User: What is the target? Here are the sequences.

Target: MNIYFDCDYTLITWDGKLRPKVEDTFRKLKEDGHDIYVWSGVGIRWLEVRRHNLEQYVTDCFHKPLFDYERKMQEFGIDPRPDIIVDDYLEITRFFGGIRITPYVYEKLDDRDMDKVYQFISSVSSNQRPDFTLNS

Starting binder: GVDEALLERLRNSPEFKSFSKEDQEIIAGSFKEGIGEELVIVVKNMSEDNFKKFLNMFKEDVDMISEDDAKEFAKSEKISVAKAKVVLVPRMFS

Backbone model:
Amino acid sequence: MNIYFDCDYTLITWDGKLRPKVEDTFRKLKEDGHDIYVWSGVGIRWLEVRRHNLEQYVTDCFHKPLFDYERKMQEFGIDPRPDIIVDDYLEITRFFGGIRITPYVYEKLDDRDMDKVYQFISSVSSNQRPDFTLNS
Amino acid sequence: GVDEALLERLRNSPEFKSFSKEDQEIIAGSFKEGIGEELVIVVKNMSEDNFKKFLNMFKEDVDMISEDDAKEFAKSEKISVAKAKVVLVPRMFS
């Protein structure tokens, strides 16, 4: 599957600290044969991906659409289409389908929401339908 | 969501504290739910004085929004370009 992760407050804090278990989750998703994308409304975030040594797992980075998602995806040249998104913003997770994750604003070393993301994606790969957010 | 991070910035802002309790609750509720449609409605119906305060809180952030995106969104939602930029800020950081 093509899995899109939001950057800010999904993968990193407001000051750029990596959420626990991101590397482990990306590694396991790649081992399971998924492709990982990172998108952000701020812009193309390859610098953040490289800062955290994640570039080996990430297939591409895109500018995330803020509205009119289908048309803006075409305008921004976003390909492939997301199969699942991981984002803290409800509207976009409702549109594409995926996981509404609890926002990671401040460092919390015991945060384990990335393990729940992996478990959810693994259940989808076994032909269960995903249509809910984590912790919602 | 990202809305809670922006809400923390809002709560610490003197401008937000000057809003009516009703307006504070509407704005905070819109950010907590991550529902862009409610924020558009709140900003669309905001008084000019309250909107100036709200805009000032995002002064640096609104400059990061593409002018073409803001004009397009403003036309679609029938709001000013300035209001469009403010509404798009939380989406940009989500």

Expert: It is a HAD family hydrolase from Chloroflexota, possibly just one domain, paired with a 94-residue minibinder.

User: What is the site like?

Expert: It is mostly loops, offering aromatic side chains such as Tyr9, Trp14, Phe67 and Tyr89, with charged helix residues including Arg71, Lys72 and Glu91. All structures and binding changes here come from computation, not measurement. Each mutant of the binder is compared with the parent, the best design so far.

User: What does Glu37Ser do? The binder's Glu37 only grazes the target's Glu91.

Expert: It is predicted to be harmless, and the parent stays. Ser37 hydrogen-bonds to the target's Glu91 through backbone, and binder Arg91 gains a hydrogen bond to target Tyr89, without apparent benefit.

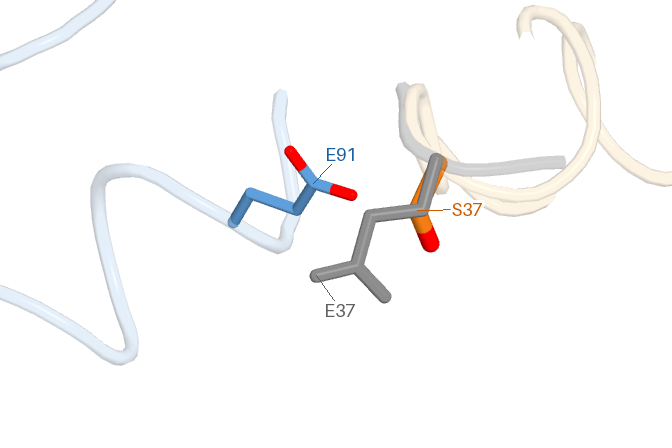
Glu37Ser beside target Glu91, with the old side chain gray, the new one orange and target residues blue. Dashes in these pictures mark polar contacts in a single prediction; the description keeps to bonds found in a majority of the models.

User: And Glu33Ala, where the glutamate brushes the target's Leu90 and Arg100?

Expert: The mutant ranks about level and is not kept. Alanine still brushes Arg100, so the longer, charged side chain probably contributes little.

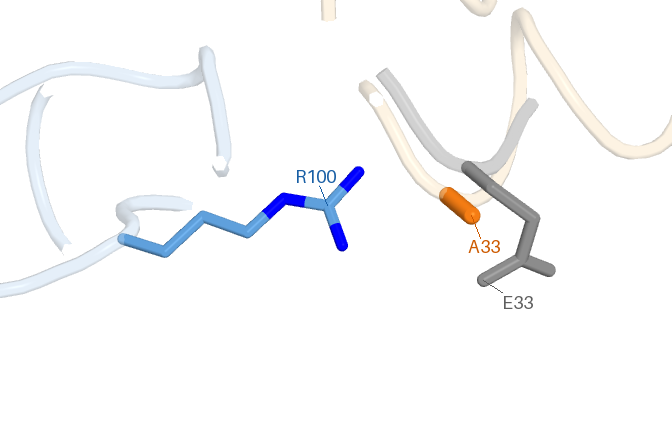
Glu33Ala with target Arg100.

User: What about Ala5Val, Ile65Val and Leu88Val together? Ala5 rests against the target's Tyr9 and Val105, Ile65 skims its Leu66, and Leu88 lies against its Leu66 and Phe67.

Expert: This mutant is inferior by the score and is dropped. No reliable binding arrangement emerges, so contacts cannot explain the loss or single out a mutation.

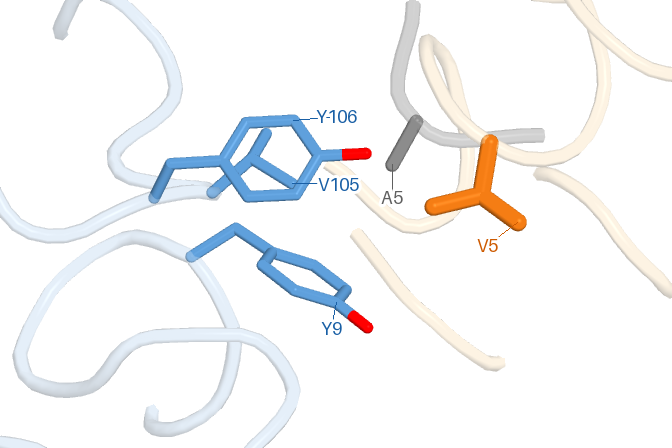
Ala5Val with target Tyr9, Val105 and Tyr106.

User: And Ala5Val alone, at that same contact with Tyr9 and Val105?

Expert: The rank is essentially unchanged, so the parent stands. Valine keeps only the target's Val105. The preceding loss therefore probably involves Ile65Val, Leu88Val or the combination.

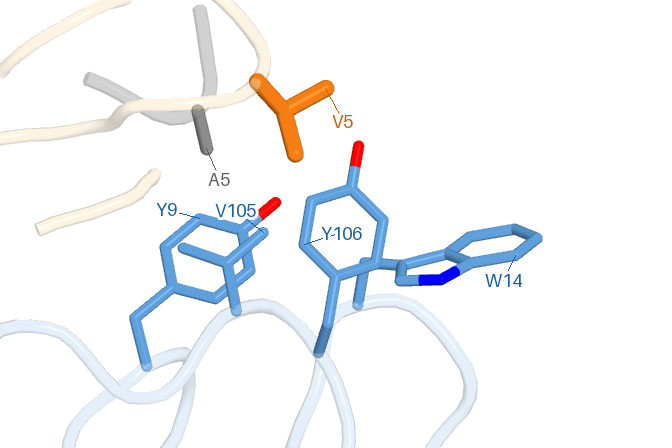
Ala5Val with target Tyr9, Trp14, Val105 and Tyr106.

User: Leu39 makes no lasting contact with the target. How does Leu39Glu fare?

Expert: It is predicted to stabilize the complex, and it becomes the parent. Glu39 lies against the target's Tyr89 and hydrogen-bonds to it. Glutamate plausibly suits a tyrosine because its carbon chain can meet the ring while its carboxylate accepts a bond from the hydroxyl. Binder Glu33 and Arg91 also gain hydrogen bonds, to target Arg100 and Tyr89 respectively.

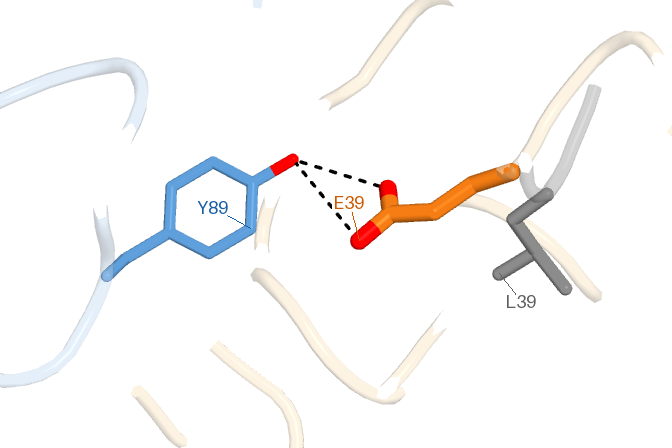
Leu39Glu with target Tyr89.

User: Lys83 has no lasting target contact either. What does Lys83Glu do?

Expert: The mutant ranks lower and is set aside. Glu83 is equally out of touch with the target, and the contacts do not explain the result.

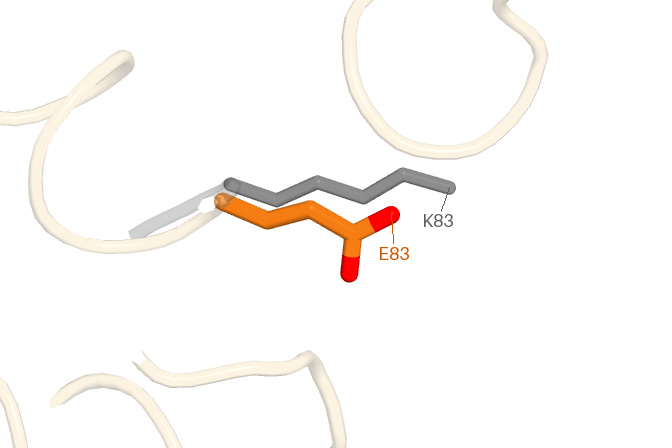
Lys83Glu, with no target residue near enough to draw.

User: How about Gly34Ile, Glu39Asp and Phe73Leu? Gly34 shares a backbone hydrogen bond with the target's Glu91, Glu39 holds its Tyr89, and Phe73 meets its Phe67.

Expert: The combination is predicted to be harmful and is discarded. Leu73 still meets Phe67, but Ile34 and Asp39 lose their partners, and backbone hydrogen bonds to target Arg100 disappear. Aspartate may be too short to reach Tyr89, though its effect is not isolated.

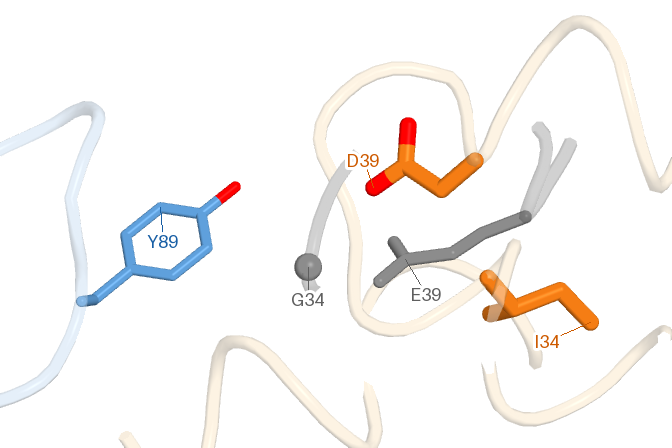
Gly34Ile and Glu39Asp with target Tyr89, the old binder laid onto the new pose.

User: And Ala5Phe, Gly36Arg and Phe73Val? Ala5 touches the target's Val105, Gly36 grazes its Tyr89 and Glu91, and Phe73 meets its Phe67.

Expert: They rank far lower, leaving the parent in place. The model finds no dependable placement for the binder. Crowding from the larger residues or lost packing at position 73 could be responsible, but both are guesses.

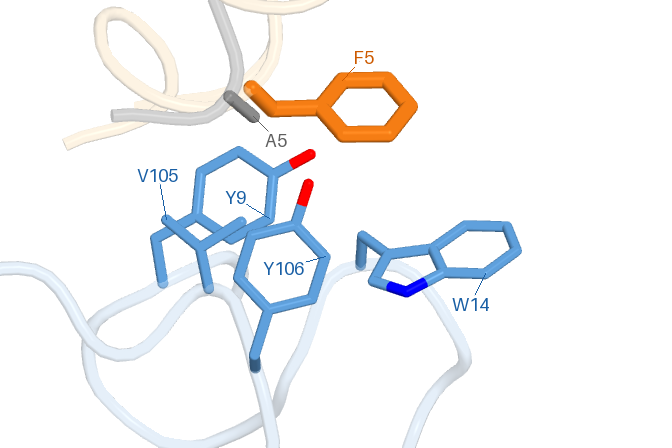
Ala5Phe with target Tyr9, Trp14, Val105 and Tyr106.

User: What about Glu72Met? Glu72 lies against the target's Phe67 and forms salt bridges with its Arg71 and Lys72, close to its acidic Asp68 and Glu75.

Expert: This is predicted to destabilize the complex and is not adopted. Methionine keeps the Phe67 contact but cannot form salt bridges. Attraction to the basic residues apparently outweighs repulsion from the acidic ones.

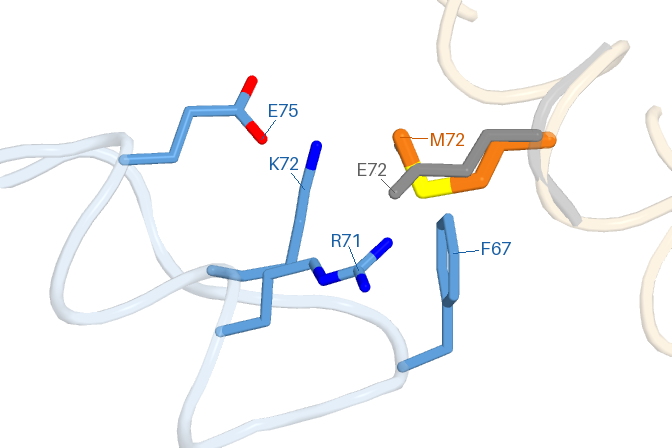
Glu72Met with target Phe67, Arg71, Lys72 and Glu75.

User: What happens with Met57Lys, Pro90Arg and Phe93Arg? Of the old residues, only Phe93 has a steady contact, with the target's Val42.

Expert: The mutant is far superior by the score and takes over as parent. The binder shifts: Lys57 lies against the target's Trp14, Arg90 against its Tyr89, and Arg93 hydrogen-bonds to its Tyr9. Binder Glu39 now bonds to Tyr9 and touches Val105, while backbone bonds to target Arg100 and Glu91 are lost. Long, positively charged side chains often sit well on aromatic rings, which may help, but no single mutation can be credited.

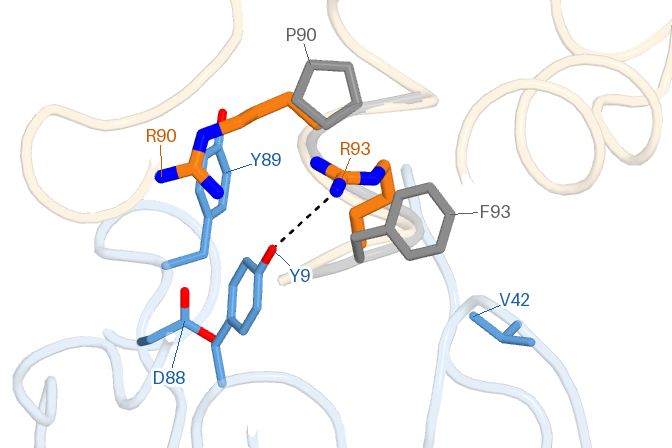
Phe93Arg and Pro90Arg with target Tyr9, Val42, Asp88 and Tyr89.

User: In this parent, Asn50 touches the target's Trp14. What does Asn50Asp change?

Expert: It is predicted to be neutral and is not retained. The similarly shaped aspartate keeps that contact, although binder Lys57 loses its own with Trp14.

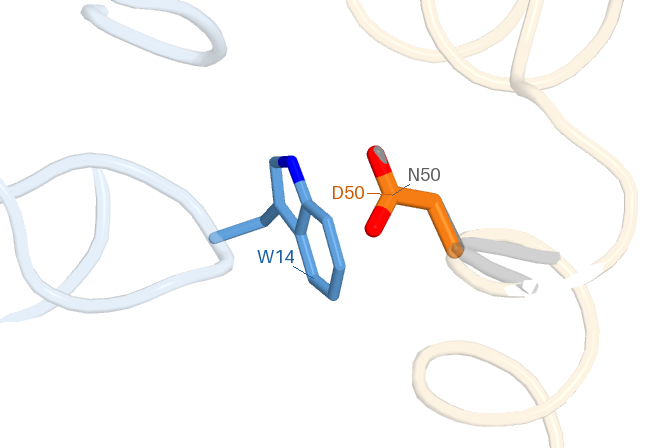
Asn50Asp with target Trp14.

User: And Glu39Val, Asn50Ile and Asp69Met? Glu39 bonds to the target's Tyr9 and touches its Val105, Asn50 meets its Trp14, and Asp69 meets its Phe67 and pairs with its Lys72.

Expert: This mutant ranks lower, so the parent holds. The hydrophobic replacements preserve the packing, but the Tyr9 hydrogen bonds from binder positions 39 and 93 vanish, as does the salt bridge from 69. Those polar losses may outweigh the new salt bridges from binder Glu38 and Glu72.

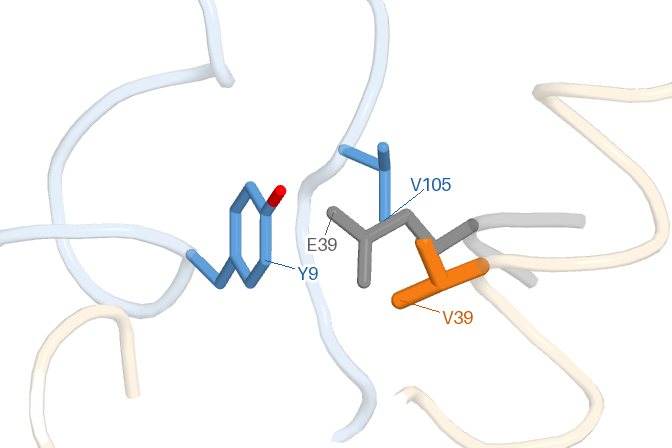
Glu39Val with target Tyr9 and Val105.

User: How do Glu48Asp, Asn50Asp and Met64His fare? Glu48 has no steady partner, Asn50 touches the target's Trp14, and Met64 its Val42.

Expert: By the score they tie with the parent, which stays. Asp48 remains unengaged, Asp50 keeps Trp14, and His64 lets go of Val42. That contact seems dispensable, unless binder Leu88 compensates by gaining target Phe67.

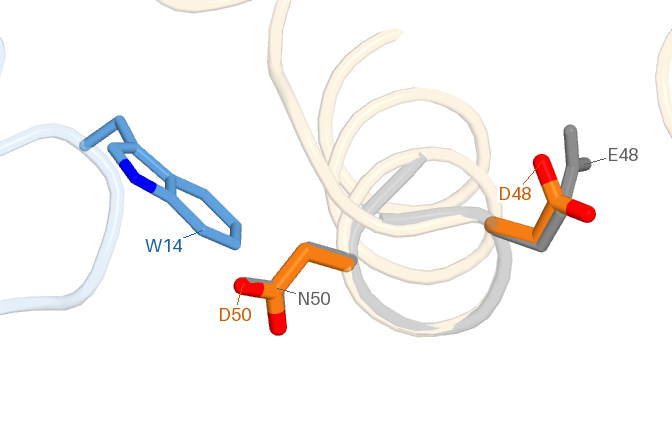
Asn50Asp and Glu48Asp with target Trp14.

User: What about Asn50Met, Glu72Met and Arg90Met? Asn50 meets the target's Trp14, Glu72 meets its Phe67 and pairs with its Arg71, and Arg90 lies on its Tyr89.

Expert: They are predicted to be very harmful and are rejected. The binder moves, Met50 and Met90 lose contact, and Met72 touches Phe67 and Arg71 without a salt bridge. Binder Glu39 also leaves target Tyr9 and Val105. New contacts near the binder's N-terminus apparently cannot compensate. Glu72Met ranks lower alone on an earlier parent, so it probably contributes.

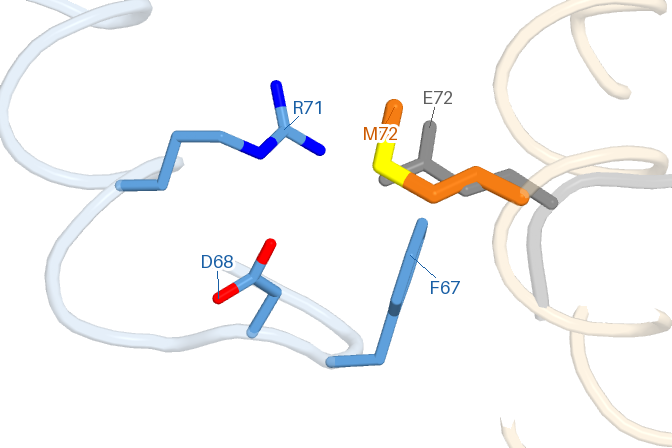
Glu72Met with target Phe67, Asp68 and Arg71.

User: And Gly36Ile, Asn50Asp and Asp61Ala? Gly36 has no steady contact here, Asn50 touches the target's Trp14, and Asp61 skims its Val42.

Expert: This mutant ranks higher and becomes the parent. Ile36 nestles against the target's Tyr9 and Pro103, Asp50 keeps Trp14, and Ala61 has no steady partner. Binder Glu38 and Ile41 gain target Val105 and Tyr106 respectively, although Arg93 loses its bond to Tyr9. Since Asn50Asp alone is neutral, the added hydrophobic packing is a plausible cause, but Asp61Ala may contribute.

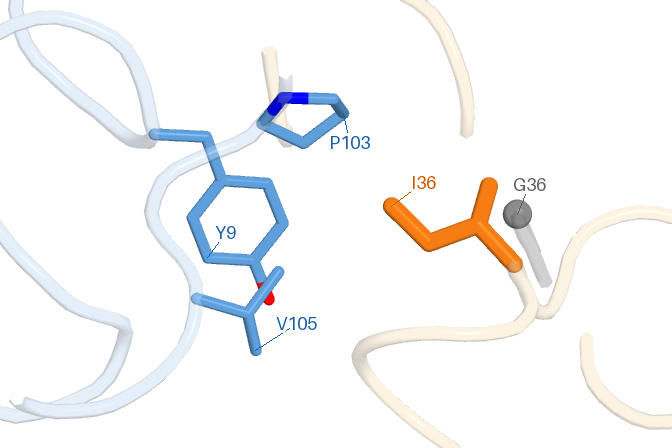
Gly36Ile with target Tyr9, Pro103 and Val105.

User: What do Val42Tyr, Arg91Phe and Ser94Tyr do? The binder's Val42 touches the target's Trp14 and Tyr106. Arg91 contacts and hydrogen-bonds to its Leu66 backbone and Tyr89, and pairs with its Glu91. Ser94 bonds to its Lys64 and Asp88.

Expert: They are predicted to destabilize the complex greatly, and the parent remains. Tyr42 keeps the same neighbors, Phe91 retains packing but no polar bonds, and Tyr94 keeps the backbone bond to Lys64 while merely touching Asp88 and Tyr89. Binder Ile41 and Arg90 lose their tyrosine contacts too. Aromatic bulk seems a poor substitute for this polar network, though the mutations cannot be separated.

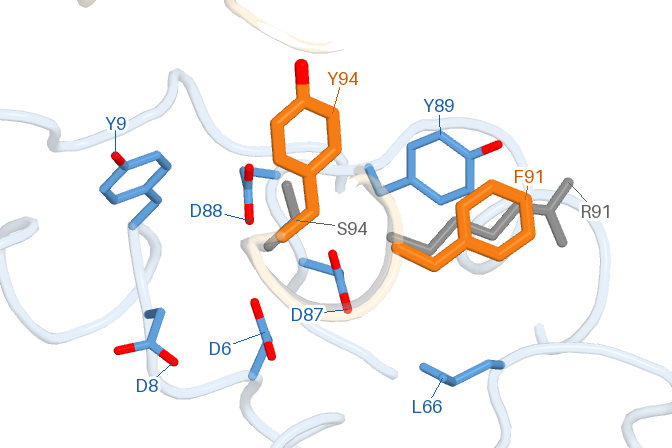
Ser94Tyr and Arg91Phe with target Asp6, Asp8, Tyr9, Leu66, Asp87, Asp88 and Tyr89.

User: And Ile36Gly, Lys57Met and Arg93Phe? Ile36 sits against the target's Tyr9 and Pro103, Lys57 lies on its Trp14 and bonds to that residue's backbone, and Arg93 grazes its Asp8 and Tyr9.

Expert: The mutant is far inferior by the score and is dropped. Gly36 loses its contacts, Met57 touches Trp14 without the hydrogen bond, and Phe93 makes only glancing contacts. Binder Ile41, Arg90 and Ser94 lose interactions as well. This supports the reverted residues as a group, without showing which matters most.

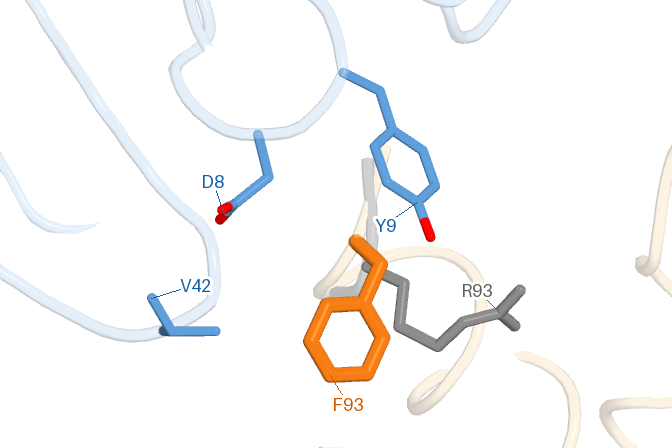
Arg93Phe with target Asp8, Tyr9 and Val42.

User: Which design is best overall?

Expert: It is the current parent, carrying Gly36Ile, Leu39Glu, Asn50Asp, Met57Lys, Asp61Ala, Pro90Arg and Phe93Arg. It ranks far higher than the start, with a confidently predicted interface.

Final binder: GVDEALLERLRNSPEFKSFSKEDQEIIAGSFKEGIIEEEVIVVKNMSEDDFKKFLNKFKEAVDMISEDDAKEFAKSEKISVAKAKVVLVRRMRS

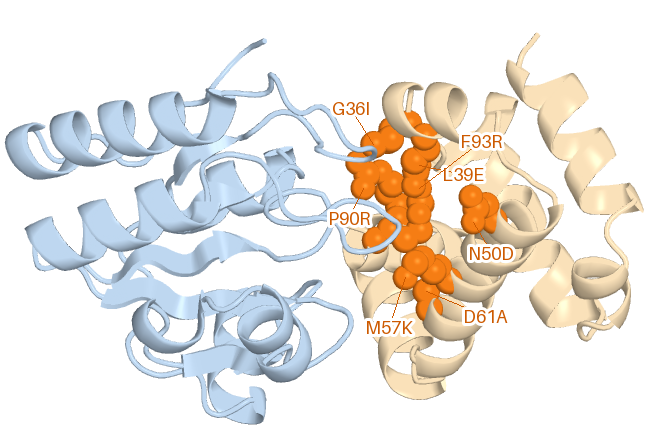
The final complex, with the target pale blue, the binder pale orange and side chains that differ from the start as orange spheres.

User: So what does this target want from a binder?

Expert: The predictions favor covering its aromatic residues while keeping polar partners for the groups around them. Against the target's Tyr9, Pro103 and Val105, they favor a hydrophobic residue at binder position 36 and a long hydrogen-bond acceptor, glutamate, at 39. Target Trp14 is covered by binder residues including Val42, Phe54 and Lys57, with asparagine or aspartate acceptable at 50.

Around target Leu66 and Phe67, the favored binder has hydrophobic Phe73, Leu88 and Met92, with acidic Asp69 and Glu72 reaching the target's Lys72 and Arg71. Arginines at 90 and 91 suit target Tyr89, and a small polar residue at 94 suits its Asp88.

The predictions argue against replacing these salt bridges and hydrogen bonds with hydrophobic bulk, shortening Glu39, or making binder position 83 acidic. Much of this rests on combined mutations, so the strongest single-position evidence is for glutamate at 39 and 72 and, unexplained, for lysine over glutamate at 83.